# Editing a minibinder against acyl carrier protein

The target was an acyl carrier protein from Sphingomonadales.

Target sequence: MQPEAAKALIADHLAVGLDAVRDDACFASDLGADSLDMIELAMRFEEELDIAIDDNETEACETVRDALDLLTSKIVERKAA

Starting binder: SRREEEERRANEELRRRLLRWERLLMGAYRDKIERIAAAGGPGAPAQVAALRRGAEESKVWFKEKLSAIPQ

In silico complex, binder last:
């Protein structure tokens, strides 16, 4: 998934403008996401990308950049498998 | 066959992941409901009711997803 597509999914799920979904944006403080939102978002990415995301990995994502890095690593892992 | 064993293993993994997500999501719903109810405020009853409906809808979603996994 391209980073722009991942940001669009984040923006859609959190009901924020795409321009608010900057790499350095904090999910909680900048985008208003709570733990329920983050769990739902992880599930949505698992389904869209056919990847497996652990709950510990979800908890480690503080910023949009953290999420993009995680998704990239999971896509690489899936392809290598 | 090797193909059948690979499919069984994939199905078991999917079931395990769905059950884990269901547990996490229901926990998050429970925690949020408790926090809102404890804090009170004029909107709390409506917020709690909406969260309870969301949790119930999610339980139905998980039940349907789990039942669709081949055994």
């Amino acid at each position: 998934m391209q980073p722009e597509a991942a940001k669009a999914l984040i923006a859609d799920h959190l009901a924020v403008g795409l321009d608010a979904v900057r790499d350095d944006a904090c999910f909680a403080s900048d985008l208003g996401a709570d733990s329920l939102d983050m769990i739902e978002l992880a599930m949505r990415f698992e389904e869209e990308l056919d990847i497996a995301i652990d709950d510990n990995e979800t908890e480690a994502c503080e910023t949009v950049r953290d999420a993009l890095d995680l998704l990239t690593s999971k896509i690489v892992e899936r392809k290598a498998a | 066959s090797r193909r059948e064993e690979e499919e069984r293993r994939a199905n078991e993994e999917l079931r395990r992941r769905l059950l884990r997500w269901e547990r996490l999501l229901m926990g998050a719903y429970r925690d949020k409901i408790e926090r809102i109810a404890a804090a009170g405020g004029p909107g709390a009853p409506a917020q709690v009711a909406a969260l309870r409906r969301g949790a119930e809808e999610s339980k139905v979603w998980f039940k349907e997803k789990l039942s669709a996994i081949p055994q």

All structures here were predicted, and every outcome came from scoring those modelled interfaces, with nothing measured.

## Round 1: R17→E + R20→Y + W21→Y

On the binder's first helix, R17 formed a salt bridge with target E46 and touched A52, while R20 hydrogen-bonded to the target's I53 backbone. W21 lay against target I39, A42, M43, E46 and I53, also hydrogen-bonding to E46. The variant scored far below the start. It had no reliable pose; an acid facing E46 may have been repelled, but that edit was not isolated.

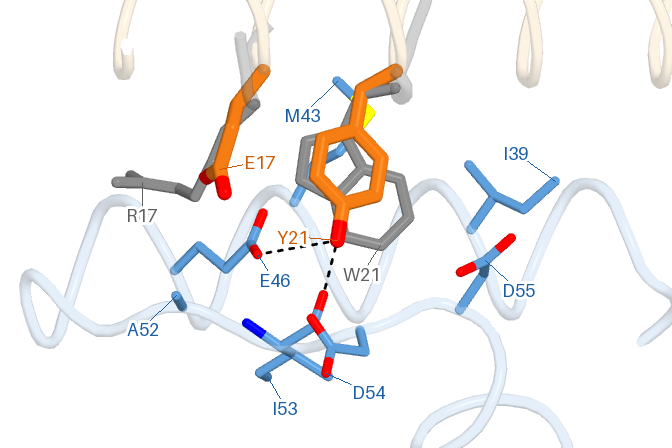
W21→Y and R17→E near target M43, E46, A52 and I53, with old side chains gray, new ones orange and target residues blue. Dashes in these pictures mark polar contacts in a single prediction; only those that persist from model to model count as bonds in the text.

## Round 2: W21→K

Lysine alone replaced the tryptophan lying between target M43, E46 and I53. This came out far ahead in the prediction and became the incumbent. K21 still touched M43, formed salt bridges with target E46 and D55, and hydrogen-bonded to the I53 backbone. A flexible cation plausibly suited this acidic rim, though that need not mean charge was required.

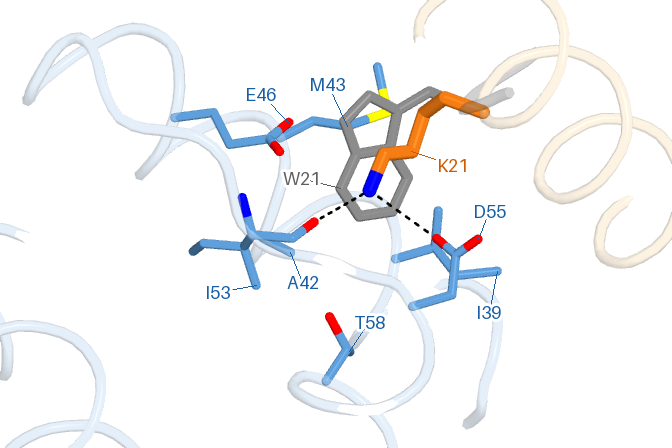
W21→K among target M43, E46, I53 and D55.

## Round 3: F62→L

F62, on the binder's second helix, rested on target M43. Leucine scored below the incumbent. It too reached M43, and binder W61 gained contact with target E47, so the contacts did not explain the drop.

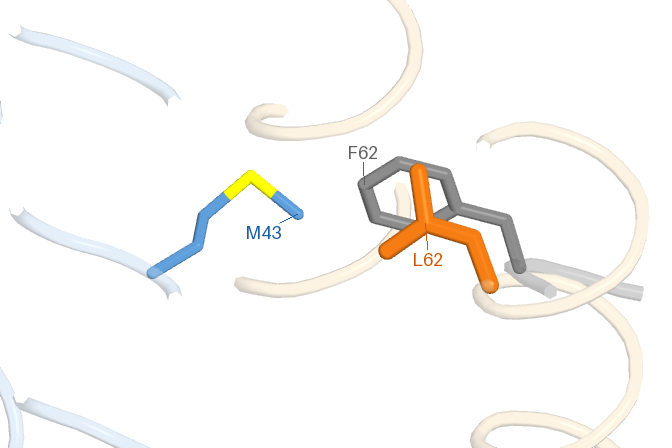
F62→L beside target M43.

## Round 4: W61→Y

The neighboring W61 also leaned on target M43. Tyrosine scored about level with the incumbent and was not kept. It preserved that packing and hydrogen-bonded to target E47, perhaps making up for the smaller ring.

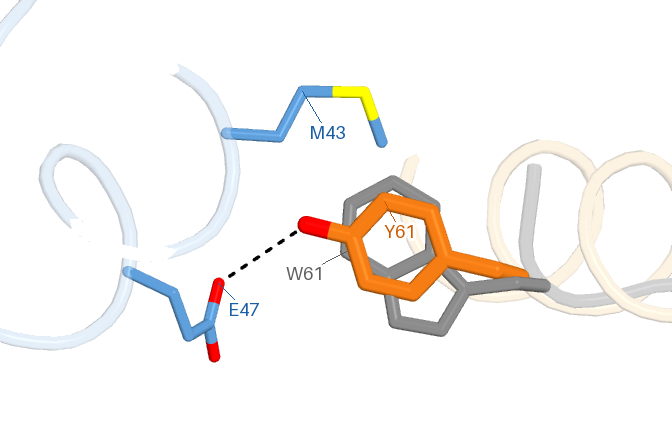
W61→Y with target M43 and E47.

## Round 5: L25→F + K32→E + K65→Q

Binder L25 sat on the target's hydrophobic patch of L36, I39 and M43, while K32 and K65 paired with target D34 and E47, respectively. The variant fell far behind in the prediction. No dependable pose emerged. Crowding at the patch and repulsion from D34 were both possible causes.

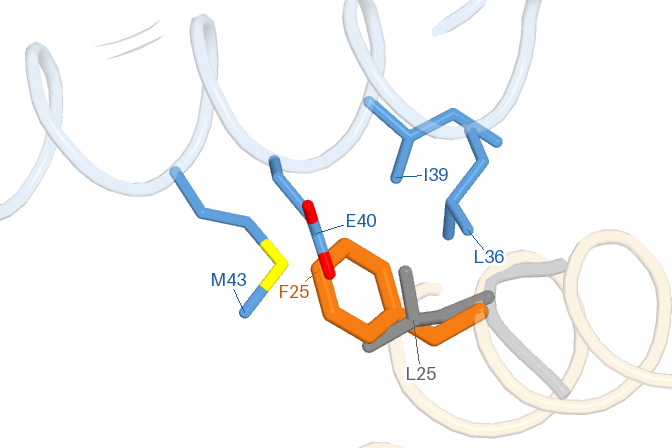
L25→F, laid onto the earlier design's pose, near target L36, I39, E40 and M43.

## Round 6: V48→I

V48, in the binder's second helix, had no persistent contact with the target. Isoleucine left the score essentially unchanged, and the incumbent stayed. It found no partner either, so the extra carbon probably mattered little.

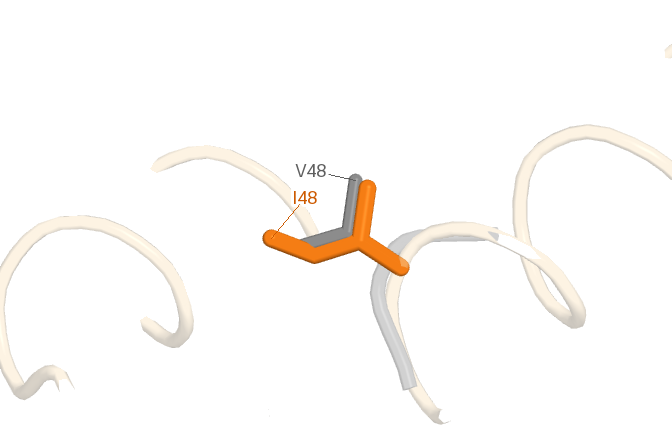
V48→I, with no target residue near enough to draw.

## Round 7: R17→Y + R20→K + L25→I

Binder R17 engaged target E46 and A52, R20 grazed target D55, and L25 covered the hydrophobic patch. Together the edits scored far below the incumbent. Y17 hydrogen-bonded to E46 and the target's I53 backbone, K20 still grazed D55, and I25 kept target L36 and I39 but missed M43. Losing the salt bridge at 17 or the packing on M43 could have been responsible.

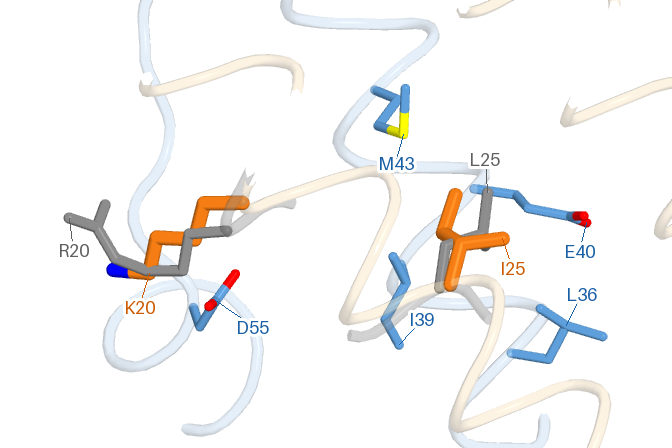
L25→I and R20→K with target L36, I39, M43 and D55.

## Round 8: L14→E + S58→G + W61→Y

Binder L14 and S58 had no steady partners on the target, whereas W61 touched target M43. The combination came out ahead, and all three edits were carried forward. E14 and G58 stayed out of contact, while Y61 kept M43 and hydrogen-bonded to target E47. Binder R17 gained a hydrogen bond to the target's I53 backbone, although K21 lost M43 and L25 lost target L36. Since W61→Y alone had been neutral, the gain presumably involved the other edits, perhaps through a shift in how the helices sat.

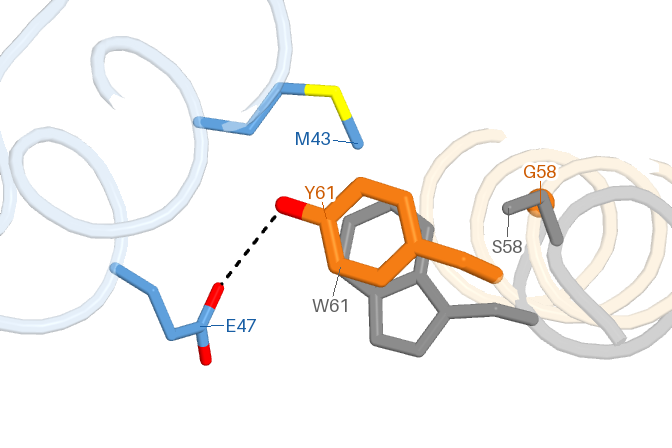
W61→Y and S58→G near target M43 and E47.

## Round 9: R20→F + K32→R + Y61→E

Binder R20 now formed a salt bridge with target D55, K32 paired with target D34, and Y61 engaged target M43 and E47. The variant scored below the incumbent. R32 reached target D34, D37 and L36, but F20 merely rested on D55, E61 lost steady contact, and binder R17 let go of target A52 and I53. Those losses apparently outweighed the gains around D34.

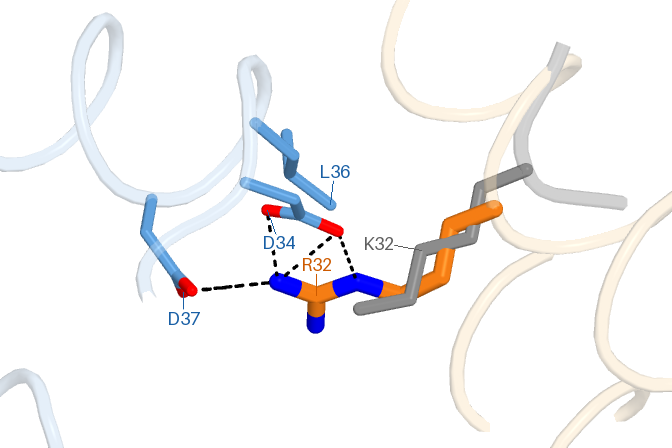
K32→R with target D34, L36 and D37.

## Round 10: L24→F + L25→M + Y29→M

Along the binder's first helix, L24 touched target D55, L25 met target I39, E40 and M43, and Y29 lay on target L36 while hydrogen-bonding to E40. The prediction put this variant far behind. F24 added I39, both methionines lacked the E40 contacts, and binder R20 switched from D55 to target D54. Losing the tyrosine hydroxyl or wedging a ring in at 24 may have spoiled the fit.

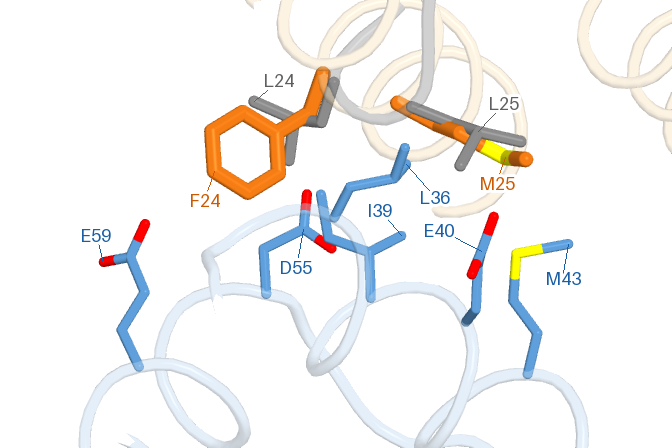
L25→M and L24→F facing target I39, E40, M43 and D55.

## Round 11: R20→L + L24→W + A28→L

Binder R20 and L24 both met target D55, and the small A28 sat against target L36. The result was a score far below the incumbent's. W24 reached target I39 as well as D55, but L20 lost contact and L28 only brushed L36 and I39. Binder R17 also lost target E46, A52 and I53, suggesting that the added bulk displaced the first helix.

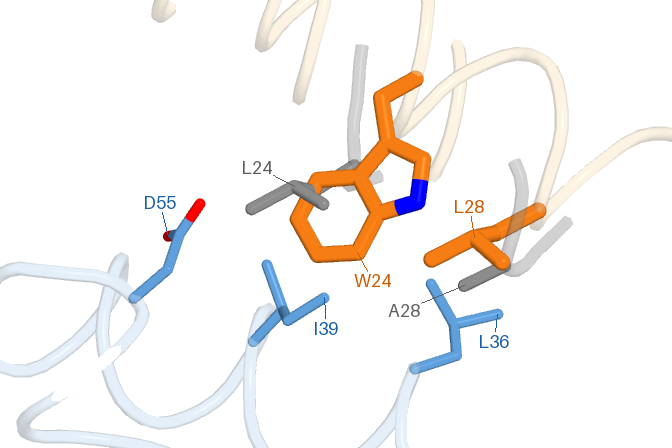
L24→W and A28→L near target L36, I39 and D55.

## Round 12: L24→F + L25→A + Y61→F

The edited binder residues were L24, on target D55; L25, on target I39, E40 and M43; and Y61, on target M43 and E47. This set came out far behind. F24 touched I39 and D55, A25 scarcely reached I39, and F61 met M43 and E47 without a hydrogen bond. The salt bridges from binder R20 and K21 also disappeared. Alanine probably left the patch underfilled, though the ring at 24 was again a suspect.

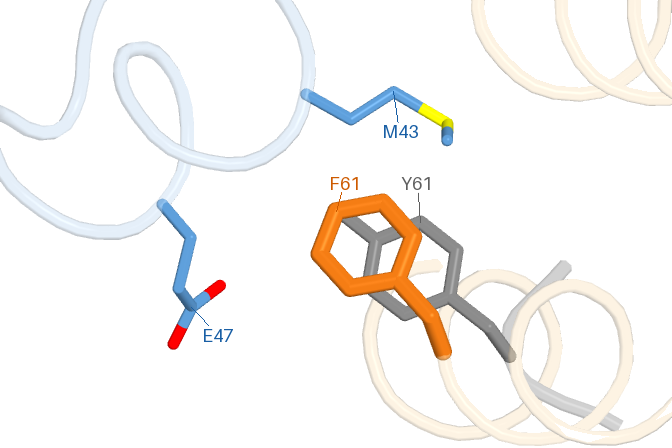
Y61→F beside target M43 and E47.

## Round 13: K32→S

Binder K32 formed a salt bridge with target D34. With serine there, the design scored below the incumbent. S32 only skimmed target D34 and L36, and although binder R35 picked up D34, that seemed not to replace a long, positive side chain at 32.

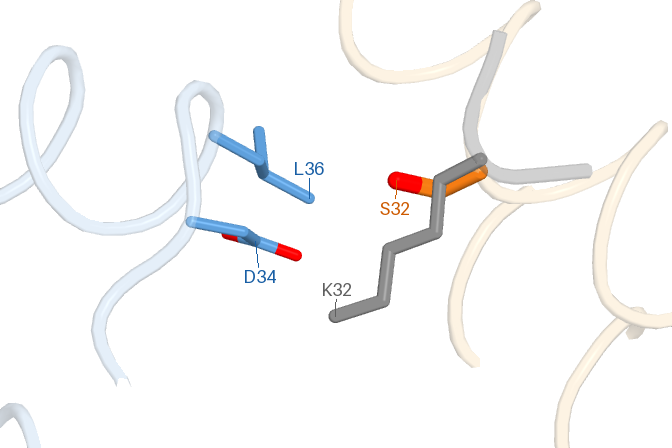
K32→S near target D34 and L36.

## Round 14: K21→W + Y61→W + S67→A

Binder K21 engaged target E46 and the I53 backbone, Y61 met target M43 and E47, and S67 had no steady partner. The variant roughly tied with the incumbent and was not adopted. W21 kept the backbone bond and spread over target I39, A42, M43, I53, D54, D55 and T58. W61 touched only M43, and A67 stayed out of contact. Set against round 2, the tie suggested that tryptophan's cost at 21 depended on the surrounding sequence.

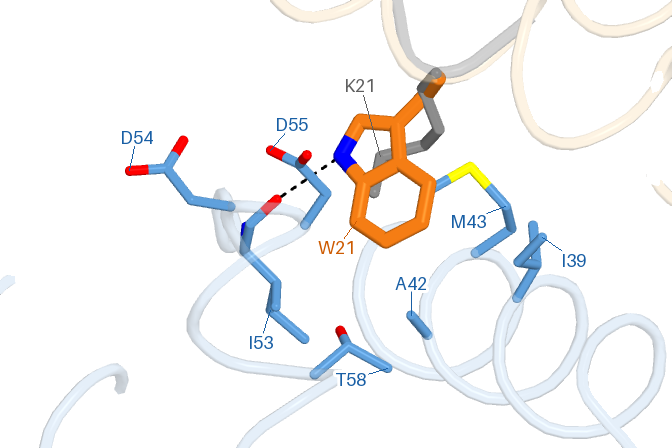
K21→W among target I39, A42, M43, I53, D54, D55 and T58.

## Round 15: Y29→L + F62→V + K65→N

Binder Y29 contacted target L36 and E40, F62 lay on target M43, and K65 paired with target E47. The prediction hardly moved, so the incumbent remained. L29 kept only L36, V62 grazed M43, and both N65 and binder Y61 lacked the bonds to E47. New packing by binder K21, A28 and K32 on target M43, S35 and D34, respectively, may have compensated.

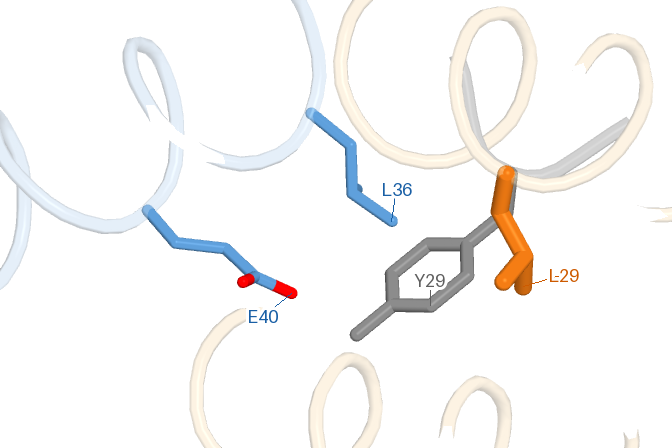
Y29→L with target L36 and E40.

## Round 16: Q47→E

The binder's own Q47, on its second helix, made no lasting contact with the target. Glutamate scored about the same and was not retained. It also stayed clear of the interface, which probably explained why an acidic target tolerated the added charge.

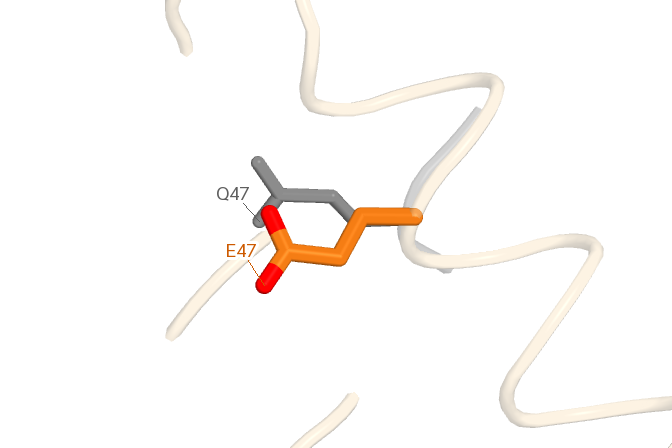
Binder Q47→E, with no target residue close enough to show.

## Round 17: R20→T + L51→M + F62→Y

Binder R20 paired with target D55, L51 brushed target L36, and F62 rested on target M43. The variant came out behind. M51 and Y62 kept their predecessors' contacts, but T20 hardly reached D55, and binder R17 lost its bond to the target's I53 backbone. The missing salt bridge at 20 was a plausible cause, though not an isolated one.

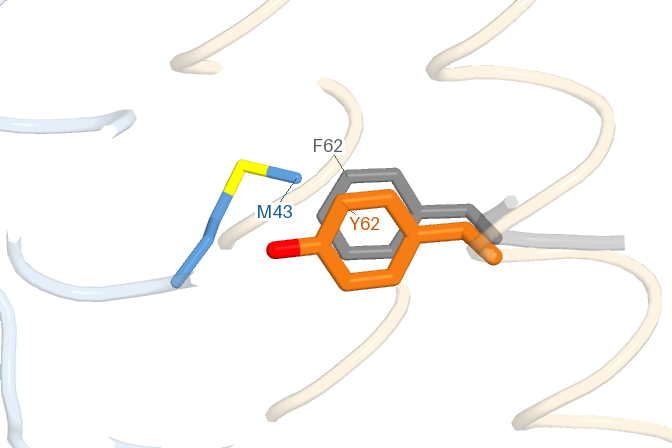
F62→Y beside target M43.

## Round 18: L19→Q + K21→L + F62→L

Binder L19 had no steady partner, K21 engaged target E46 and the I53 backbone, and F62 touched target M43. This variant scored above the incumbent and replaced it. Q19 stayed out of contact, while both leucines settled on M43. Binder R20 added a salt bridge to target D54 and Y29 packed against target E40, although L25 lost E40 and K65 lost target E47. Because F62→L alone had come out behind in round 3, context seemed to matter. The leucines may have fitted well together around the methionine, but no single edit could be credited.

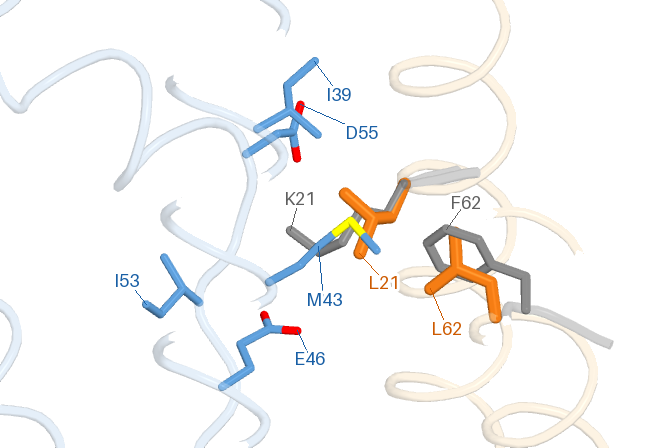
K21→L and F62→L with target I39, M43, E46, I53 and D55.

## The final design and what the predictions favored

The round 18 design was the best overall and scored far above the start. It carried L14→E + L19→Q + W21→L + S58→G + W61→Y + F62→L.

Final binder: SRREEEERRANEEERRRLQRLERLLMGAYRDKIERIAAAGGPGAPAQVAALRRGAEEGKVYLKEKLSAIPQ

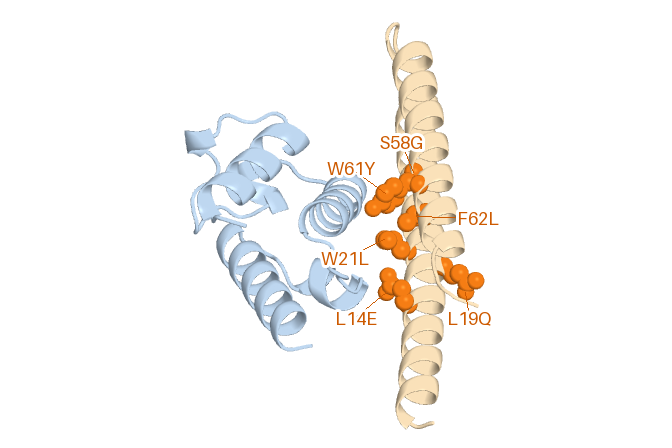
The final complex, with the target pale blue, the binder pale orange and side chains that differ from the start as orange spheres.

The predictions favored a hydrophobic center of modest bulk, flanked by positive charge. Binder L21, L25, A28 and L62 covered target L36, I39 and M43, with L24 alongside on D55. Long cationic side chains met the surrounding acids: binder R17 at target E46, R20 at D54 and D55, and K32 at D34, the last supported by a single edit. Binder Y29 and Y61 combined packing with hydrogen bonds to target E40 and E47, although those bonds appeared dispensable. Position 21 accepted lysine or leucine, and tryptophan's broader contact brought no evident advantage.

The changes to avoid were removing or reversing the charge at binder 17, 20 or 32, putting an aromatic ring at 24, enlarging A28, and replacing L25. Every variant with such a change came out behind in the prediction, though most carried several edits, so the pattern was firmer than the case against any one substitution.